Q: Which surface of the target, the Halobacterial output domain-containing protein from Natrialba, does this nanobody cover? Here are both chains, numbered sequentially, so the nanobody positions follow no antibody scheme.
Target: MTNPNSDSNPESEDLLLRVNVQGSDSLTAAITRAVAARTNTPVADLPPLHDRIDPAALGSLVDHANRHGSPVRVTFRYYGYTVAVTHNCCVQLFEPHSENCVER
Starting nanobody: QVQLQESGGGLVQPGGSLRLSCAASGSTSRILRMGWYRQAPGKQREQVATITSSGRIRYADSVKGRFTISRDNAKNTVYLQMNSLKPEDTAVYYCNAFLPSPYNDGEDSWGQGTQVTVSS

Co-folded model of the target and the binder:
Amino acid sequence: MTNPNSDSNPESEDLLLRVNVQGSDSLTAAITRAVAARTNTPVADLPPLHDRIDPAALGSLVDHANRHGSPVRVTFRYYGYTVAVTHNCCVQLFEPHSENCVER
Amino acid sequence: QVQLQESGGGLVQPGGSLRLSCAASGSTSRILRMGWYRQAPGKQREQVATITSSGRIRYADSVKGRFTISRDNAKNTVYLQMNSLKPEDTAVYYCNAFLPSPYNDGEDSWGQGTQVTVSS
């Protein structure tokens, strides 16, 4: 038997926080609040999320994937953290380990 | 803004040990991750070991079991204990700190580097 918490699940390695939101129009607030808490920075002092990812486009993608039962995961960087959002509006925040394979 | 100062490099025989230190100063409360990278002549800089503010540690496969990263939060200092050194470990070792940035990717600060040479 394999331990499902230790197999190939990226969430168990670097996951700092997971938040389920009730709709895609809550994604921006969930993301910015999570980052604000981890950096001790007021949300108003964070850079706009739109500078890294279009929140309307993210919401539309997630909503469409959810309606069709399509597993989708969007990953991007924001204010030093890796953020992932799944089709069922799960927001995940990950440790800022640098695997410089993504960008030079 | 942080400043990083490495020390502890030098010449050592194969199988020997060295301990690197990196002291951080400046806006150290904003540091999200510290670590060690190395660059051998003609090669790209590679990650050796990192420790995050939450205490999560990672090592390159080539150093697992031989190198240990640790942190003294009171001194804002990270250490790299290097045991069972091999000629392949010869490189300039750089301390790195990763901080939040208004550009959303984060910002790396680097030390000047300290040479480690493993040779008979």
């Amino acid at each position: 038997m394999t331990n499902p918490n230790s197999d190939s699940n990226p969430e168990s390695e670097d996951l700092l926080l997971r938040v389920n939101v009730q709709g895609s129009d809550s994604l921006t607030a969930a993301i910015t609040r999570a980052v604000a808490a981890r950096t001790n920075t007021p949300v108003a002092d964070l850079p706009p999320l739109h500078d890294r990812i279009d929140p309307a486009a993210l919401g539309s993608l997630v909503d469409h994937a959810n309606r069709h039962g399509s597993p989708v995961r969007v990953t991007f960087r924001y204010y030093g953290y890796t953020v992932a959002v799944t089709h069922n509006c799960c927001v995940q925040l990950f440790e800022p380990h640098s695997e410089n394979c993504v960008e030079r | 803004q942080v400043q990083l100062q490495e020390s502890g490099g030098g010449l050592v025989q194969p199988g020997g040990s060295l301990r690197l230190s990196c002291a951080a100063s400046g806006s150290t409360s904003r540091i999200l991750r510290m670590g060690w990278y190395r660059q051998a002549p003609g090669k790209q800089r590679e990650q050796v070991a990192t420790i995050t503010s939450s205490g999560r540690i990672r090592y390159a496969d080539s150093v697992k079991g031989r190198f240990t990263i640790s942190r003294d939060n009171a001194k804002n200092t990270v250490y790299l204990q290097m045991n069972s050194l091999k000629p392949e470990d010869t490189a300039v070792y750089y301390c790195n700190a990763f901080l939040p940035s208004p550009y959303n990717d984060g910002e790396d600060s680097w030390g000047q580097g300290t040479q480690v040479t493993v040779s008979s």

A: It covers a patch with distinct chemical zones. Glu13, Asp14 and Glu95 make one side of the target acidic. Beside them, Tyr79, Gly80, Tyr81 and Pro96 offer aromatic and nonpolar surface, and Arg52 adds a positive spot. In the starting nanobody, Arg56 and Arg58 of CDR2 face the acids, while Thr52 and Ser54 hydrogen-bond to the target's Glu95. Leu32 of CDR1 and Phe98 of CDR3 cover Gly80 and Pro96, and Asp105 pairs with the target's Arg52. All of this is computed, not measured: a model predicts each complex, and its own rating of the interface decides whether a variant counts as stronger or weaker.

Q: I need a binder at least as good as the best design so far, which is the starting one. Does changing Arg58 to His in CDR2 and Gly106 to Leu in CDR3 clear that bar?

A: No, it is predicted to fall short, so the starting design stays. Arg58 forms salt bridges with the target's Glu13 and Asp14 and rests on His97; Gly106 only grazes Gly80. Neither replacement settles into a reliable position. Histidine is usually a weaker positive partner for acids, which may contribute, but the two changes can't be separated.

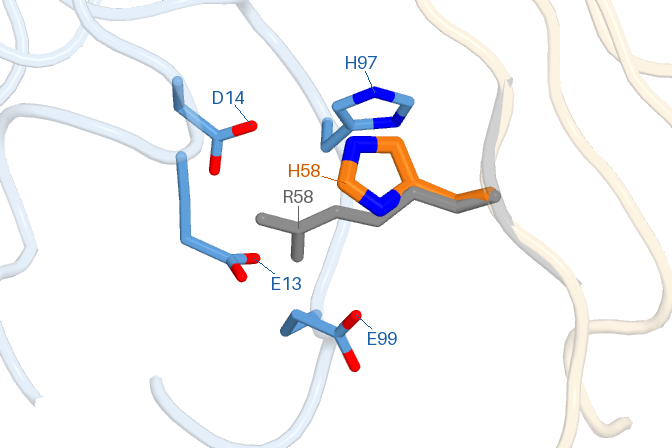
Arg58 to His, with the new side chain orange, the old one gray, and the target's Glu13, Asp14, His97 and Glu99 blue. The close-ups each come from a single predicted structure, whose polar contacts are dashed; a bond that most other predictions lack is treated as absent in the text.

Q: I only have budget for variants that improve binding. Does Arg58 to Tyr, together with Phe98 to Asn in CDR3, qualify?

A: It doesn't; predicted binding goes down, and the best design is unchanged. Arg58 is again the partner of the target's Glu13 and Asp14, and Phe98 covers Gly80 and Pro96. The model can't place either new side chain with confidence. Tyrosine has no positive charge to offer the acids, a likely part of the loss, though the Phe98 change may matter as much.

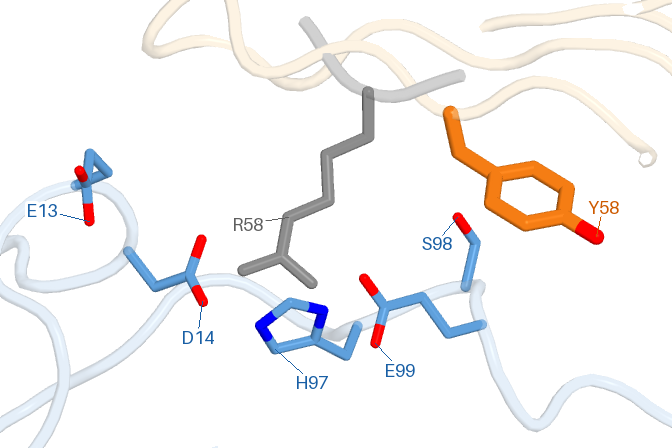
Arg58 to Tyr near the target's Glu13, Asp14, His97, Ser98 and Glu99.

Q: Explain how Arg33 to Ile, in CDR1, changes binding to the target.

A: It is predicted to erode binding, so arginine stays. Arg33's side chain hydrogen-bonds to the backbone of the target's Pro96. Isoleucine's side chain can't hydrogen-bond, which probably explains the loss, although its own position is uncertain.

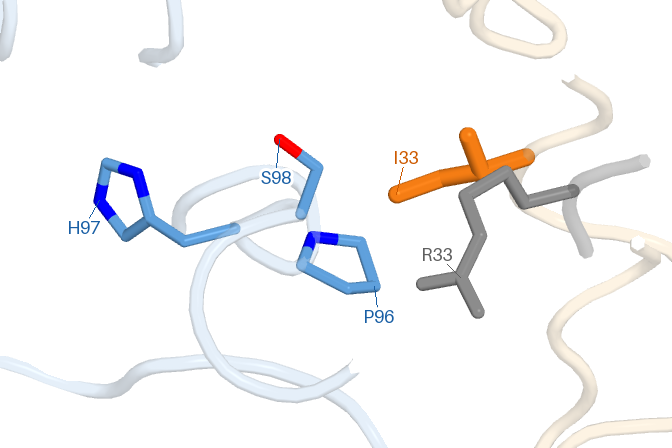
Arg33 to Ile beside the target's Pro96, His97 and Ser98.

Q: What's the verdict on two CDR2 changes made together, Ser54 to Asn and Arg56 to Lys?

A: Indifferent: no real change is predicted, and the best design keeps Ser54 and Arg56. Asn54 swaps the bond to the target's Glu95 for one to Arg38, plus contact with Leu16. Lys56 still lies against Glu95 but loses Arg56's links to Glu13 and Asp14. Arg33 gains a bond to the backbone of His97. Gains and losses may simply offset each other.

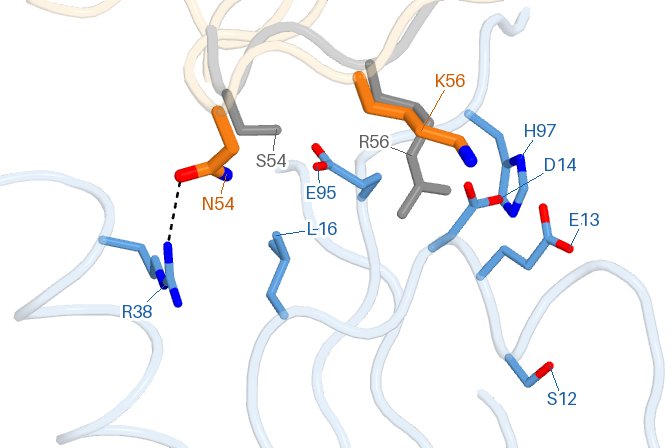
Ser54 to Asn and Arg56 to Lys, with the target's Glu13, Asp14, Leu16, Arg38 and Glu95 among the residues drawn.

Q: Does Ser54 to Arg, with Asn104 to Trp in CDR3, at least match the best design so far?

A: No, it is expected to fall short, and nothing is carried forward. Ser54 hydrogen-bonds to the target's Glu95, while Asn104 makes only slight contact with Arg52. Both replacements are much larger, and neither has a dependable position. On charge alone, arginine might seem suited to Glu95, so the contacts leave this result unexplained.

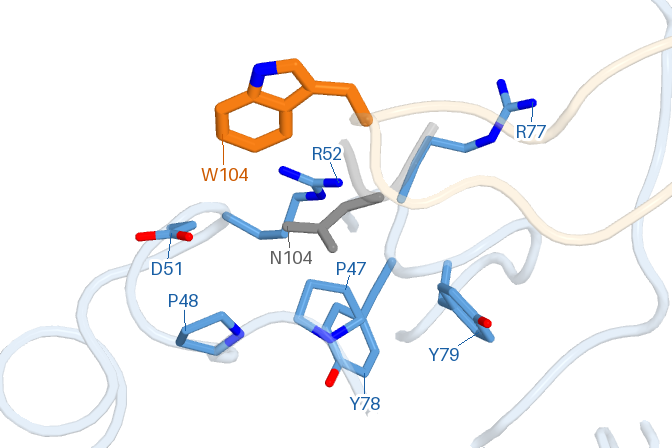
Asn104 to Trp near the target's Pro47, Pro48, Asp51, Arg52, Arg77, Tyr78 and Tyr79.

Q: Suppose both CDR2 arginines become lysines: Arg56 to Lys and Arg58 to Lys. Is that worth paying for if I only want gains?

A: It qualifies; predicted binding goes up, and this becomes the best design so far. Lys56 keeps its bond to the backbone of the target's Glu13 and its contact with Glu95, but gives up the salt bridge to Asp14. Lys58 keeps a salt bridge to Asp14 and loses the one to Glu13. Positive charge still faces the acids, but the contact list is shorter, so it doesn't explain the gain. Nor does it show which lysine matters more.

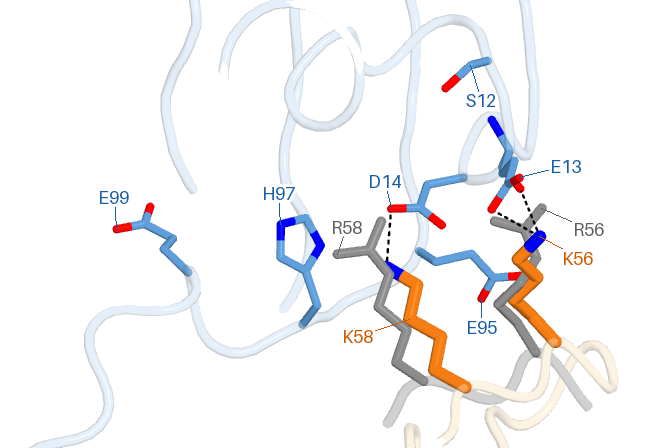
Arg56 to Lys and Arg58 to Lys, with the target's Glu13, Asp14, Glu95 and His97 among the residues drawn.

Q: What does Ser54 to Glu do to binding?

A: It is predicted to erode it badly, so Ser54 stays. Serine hydrogen-bonds to the target's Glu95. Glutamate would bring a second negative charge close to that acid, and repulsion is a likely cause, though the model doesn't fix the new side chain's position.

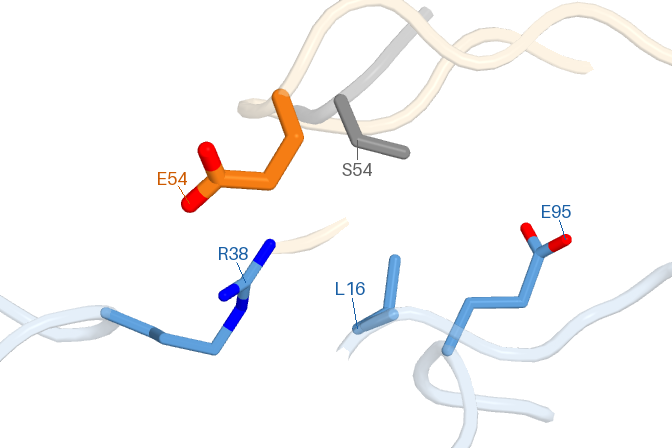
Ser54 to Glu near the target's Leu16, Arg38 and Glu95.

Q: What's the binding verdict on Leu32 to Phe in CDR1 plus Phe98 to Gly in CDR3?

A: Unfavorable: much weaker binding is predicted, and the best design holds. Leu32 covers the target's Gly80, Tyr81 and Pro96, and Phe98 covers Gly80 and Pro96 alongside it. Glycine has no side chain to replace that aromatic cover, which may be costly. Phe32 has no clear placement, so its share of the blame is unknown.

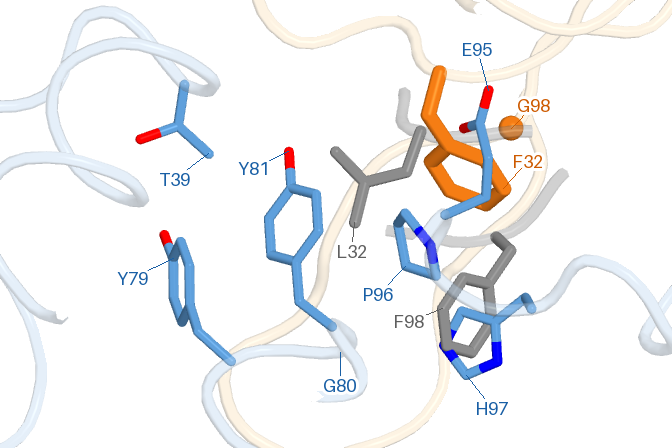
Leu32 to Phe and Phe98 to Gly, with the target's Tyr79, Gly80, Tyr81 and Pro96 among the residues drawn.

Q: Can two CDR3 changes, Tyr103 to Ala and Asp105 to Ile, keep pace with the best design so far?

A: No, the prediction puts them behind it, and both original residues stay. Tyr103 bonds to the target's Arg52 through its backbone, and Ala103 keeps that bond. Asp105 has a salt bridge with Arg77 in this pose; Ile105 still touches Arg77 but has no charge to pair with it, a plausible reason for the drop. Gln47 gains a bond to the target's Ser98, evidently without making up the difference.

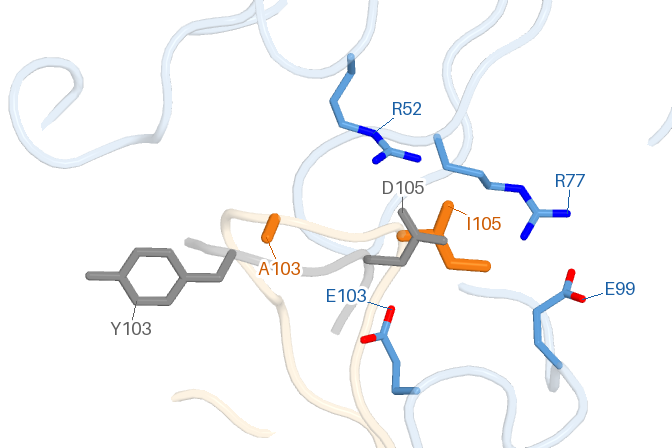
Tyr103 to Ala and Asp105 to Ile near the target's Arg52, Arg77, Glu99 and Glu103.

Q: My budget still covers only improvements. Does Ser54 to Thr qualify?

A: It doesn't; binding is predicted to go down, and serine is retained. Threonine keeps a hydroxyl like the one in serine and adds a methyl group. Even so, the model no longer gives a trustworthy contact with the target's Glu95. The extra bulk may be unwelcome, but the contacts don't settle it.

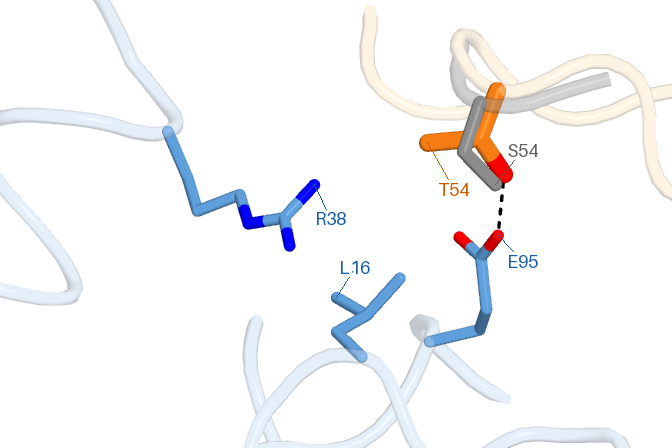
Ser54 to Thr near the target's Leu16, Arg38 and Glu95.

Q: How would Ser101 to Met, in CDR3, change binding?

A: It is predicted to leave binding about as it is, so the best design keeps serine. Residue 101 brushes the target's Tyr79 before and after the change. Arg30 loses its hydrogen bond to Tyr79, yet the overall prediction hardly moves. Methionine's larger nonpolar side chain seems to be tolerated here rather than useful.

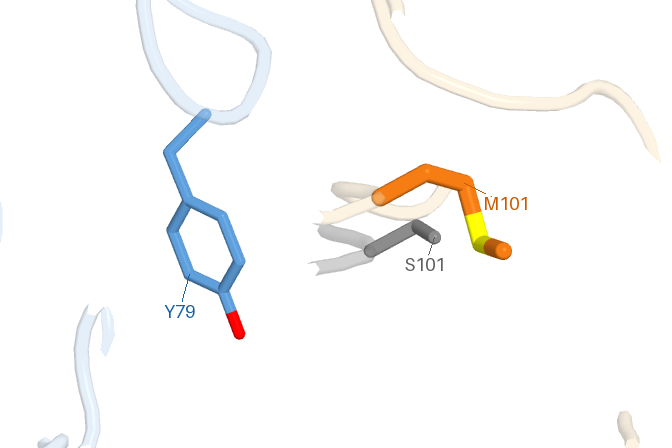
Ser101 to Met beside the target's Tyr79.

Q: And the verdict on Ser54 to Gly?

A: Unfavorable: far weaker binding is predicted, and Ser54 remains. Glycine has no side chain, so it can't replace serine's hydrogen bond to the target's Glu95. That missing bond is the likeliest reason for the loss.

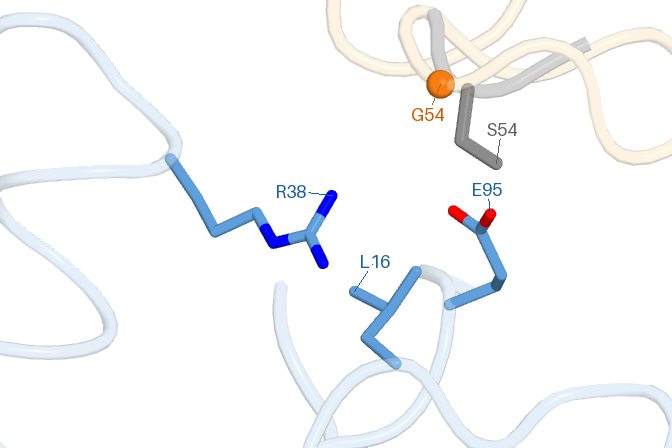
Ser54 to Gly near the target's Leu16, Arg38 and Glu95.

Q: Would Ser54 to Asp, joined by Pro102 to Arg in CDR3, be at least as good as the best design so far?

A: No, it is modelled as weaker, so neither change is kept. Asp54 would put a negative charge near the target's Glu95, a probable handicap. Pro102 makes only light contact with Pro47, Arg52 and Tyr79, and Arg102 finds no reliable place there. The pair doesn't show how much each change costs.

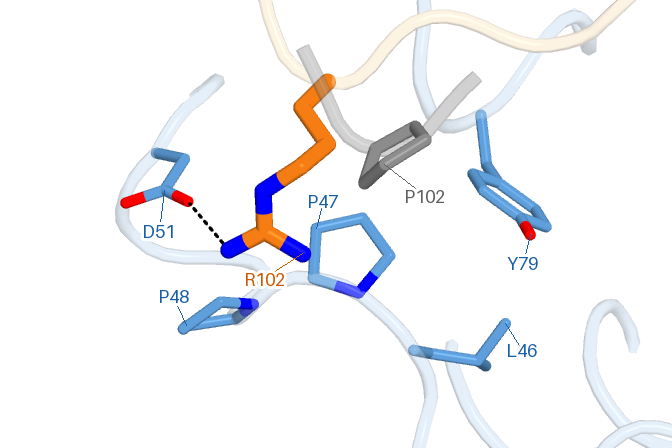
Pro102 to Arg near the target's Leu46, Pro47, Pro48, Asp51 and Tyr79.

Q: Does Leu32 to Asp earn a place among variants that improve binding?

A: It doesn't; predicted binding drops sharply, and leucine stays. Leu32 lies against the target's Gly80, Tyr81 and Pro96. Aspartate would bring a charge to that largely nonpolar contact, which probably accounts for the loss, even though its exact position is unclear.

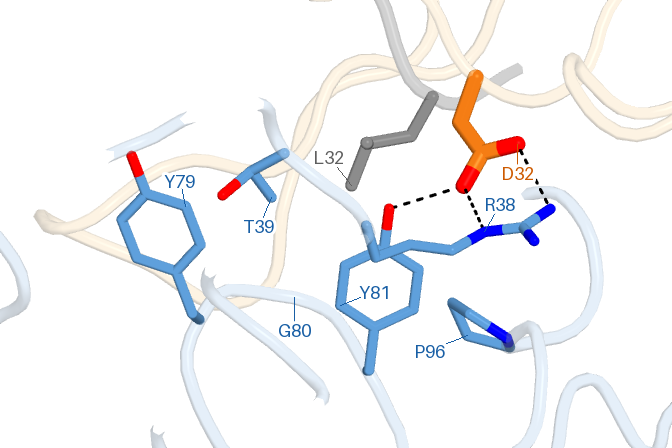
Leu32 to Asp near the target's Arg38, Thr39, Tyr79, Gly80, Tyr81 and Pro96.

Q: In brief, what does Pro102 to Tyr do?

A: It is predicted to boost binding, and it becomes the best design so far. Pro102 has only slight contact with the target's Pro47, Arg52 and Tyr79, whereas Tyr102 lies firmly against Leu46 and Pro47. Thr52 also gains contact with Pro96. A large aromatic side chain probably suits this nonpolar stretch better than a small proline.

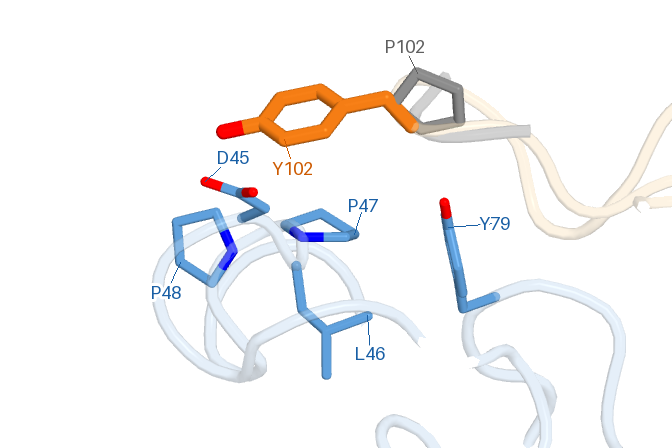
Pro102 to Tyr near the target's Asp45, Leu46, Pro47, Pro48 and Tyr79.

Q: What's the verdict on Pro100 to Phe and Ser101 to Phe, side by side in CDR3?

A: Unfavorable: much weaker binding is predicted, so Pro100 and Ser101 stay. Pro100 rests on the target's Tyr79, while Ser101 skims Arg52 and Tyr79. Neither phenylalanine can be placed with confidence. Two bulky rings may be too much for this spot, but the pair doesn't reveal which one does the damage.

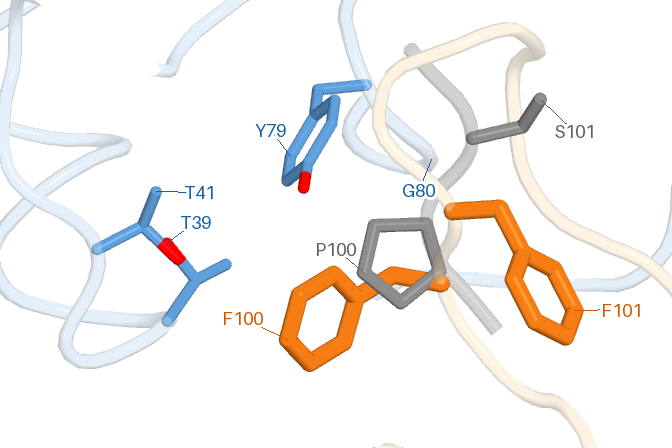
Pro100 to Phe and Ser101 to Phe near the target's Thr39, Thr41, Tyr79 and Gly80.

Q: Does Lys58 to Asn in CDR2, with Tyr102 returned to Pro in CDR3, match the best design so far?

A: No, it is predicted to fall far short, and Lys58 and Tyr102 are kept. Lys58 has a salt bridge with the target's Asp14 and touches His97; the uncharged Asn58 holds on to neither. Pro102 still touches Pro47 but loses Leu46. Arg33's contact with His97, Thr52's with Pro96 and Tyr103's backbone bond to Arg52 also go. The losses can't be divided between the two changes.

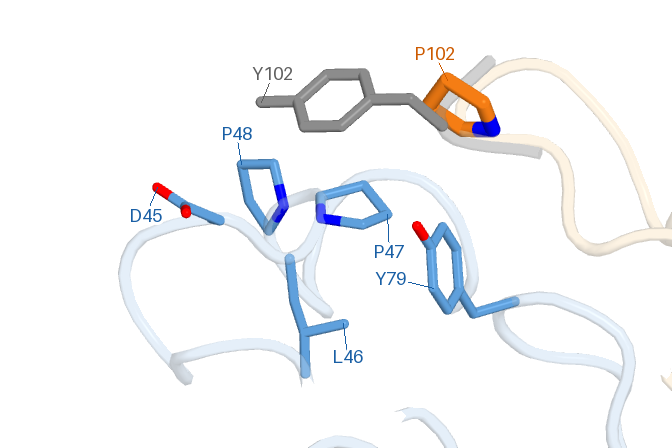
Tyr102 to Pro near the target's Asp45, Leu46, Pro47, Pro48 and Tyr79.

Q: Is Gly106 to Pro, late in CDR3, a change that pays?

A: It doesn't; binding is predicted to fall steeply, and glycine stays. Gly106 barely meets the target's Gly80, so lost contact explains little. Proline restricts the backbone far more than glycine does, which may disturb the loop.

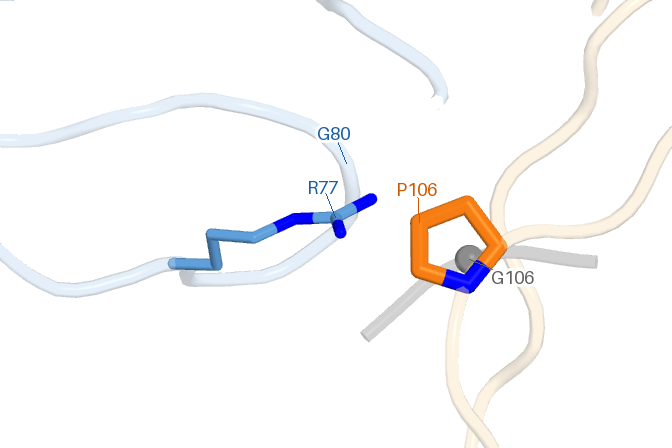
Gly106 to Pro near the target's Arg77 and Gly80.

Q: How do Ser29 to Leu in CDR1 and Ser101 to Asn in CDR3 together affect binding?

A: They are predicted to strengthen it, and the pair is carried forward. Leu29 and Asn101 each make only slight contact with the target's Tyr79. More changes around them: Arg30 now bonds to the backbone of Arg38, Thr52 touches His97, and Pro100 reaches Thr39. Asn104 loses its backbone bond to Arg52. These added contacts may explain the gain, but not which change brings it.

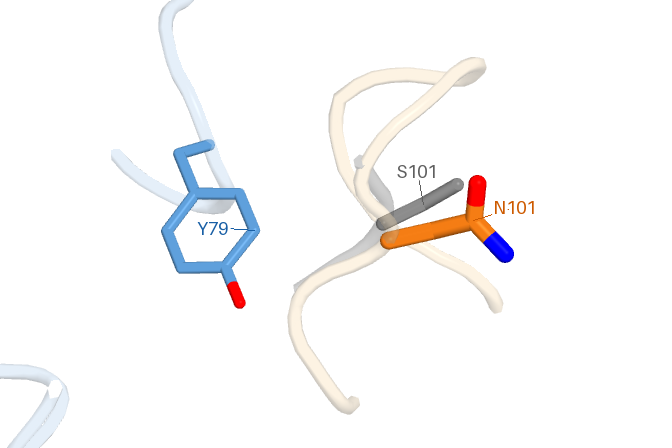
Ser101 to Asn beside the target's Tyr79.

Q: So which design comes out on top, and what does this target want from a binder?

A: That last variant is the overall best. It carries Ser29 to Leu, Arg56 to Lys, Arg58 to Lys, Ser101 to Asn and Pro102 to Tyr, and is predicted to bind far better than the start. Confidence in its modelled interface is only moderate, and whether it really binds is unknown.
Final nanobody: QVQLQESGGGLVQPGGSLRLSCAASGSTLRILRMGWYRQAPGKQREQVATITSSGKIKYADSVKGRFTISRDNAKNTVYLQMNSLKPEDTAVYYCNAFLPNYYNDGEDSWGQGTQVTVSS

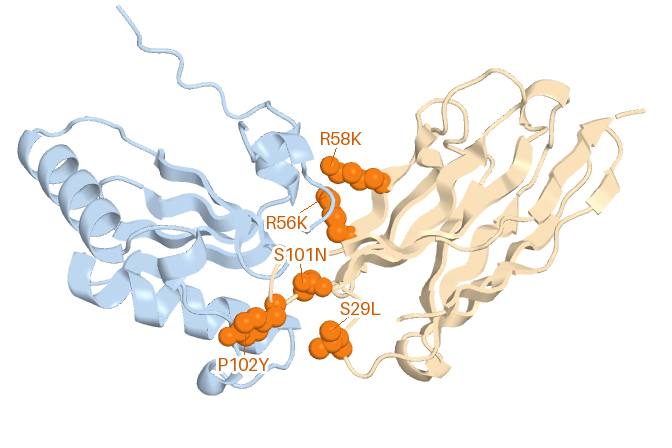
The whole final complex, with the target pale blue, the nanobody pale orange, and the side chains that differ from the start shown as orange spheres.

Q: What should I carry into my next binder for this surface?

A: Facing the target's acidic side, the predictions favor lysine at 56 and 58, tested only as a pair. His, Tyr and Asn at 58 all did worse, though always alongside another change. At 54, keep serine: Thr, Gly and Glu each lost ground alone, Arg and Asp did so in pairs, and Asn merely held level beside Lys56. Keep Arg33 for the backbone of Pro96.

Over Gly80, Tyr81 and Pro96, the predictions favor nonpolar cover from Leu32 and Phe98. A charge at 32 looks especially harmful; the evidence on 98 comes only from paired changes. Tyrosine at 102 suits Leu46 and Pro47. Asp105 offers a negative charge to Arg52 or Arg77, but its replacement was tested only along with Tyr103's.

Keep Gly106, and avoid proline there. Be wary of bulky rings at 100 and 101 together, although 101 alone tolerates methionine. Leu29 and Asn101 look promising as a pair, with their separate value still open.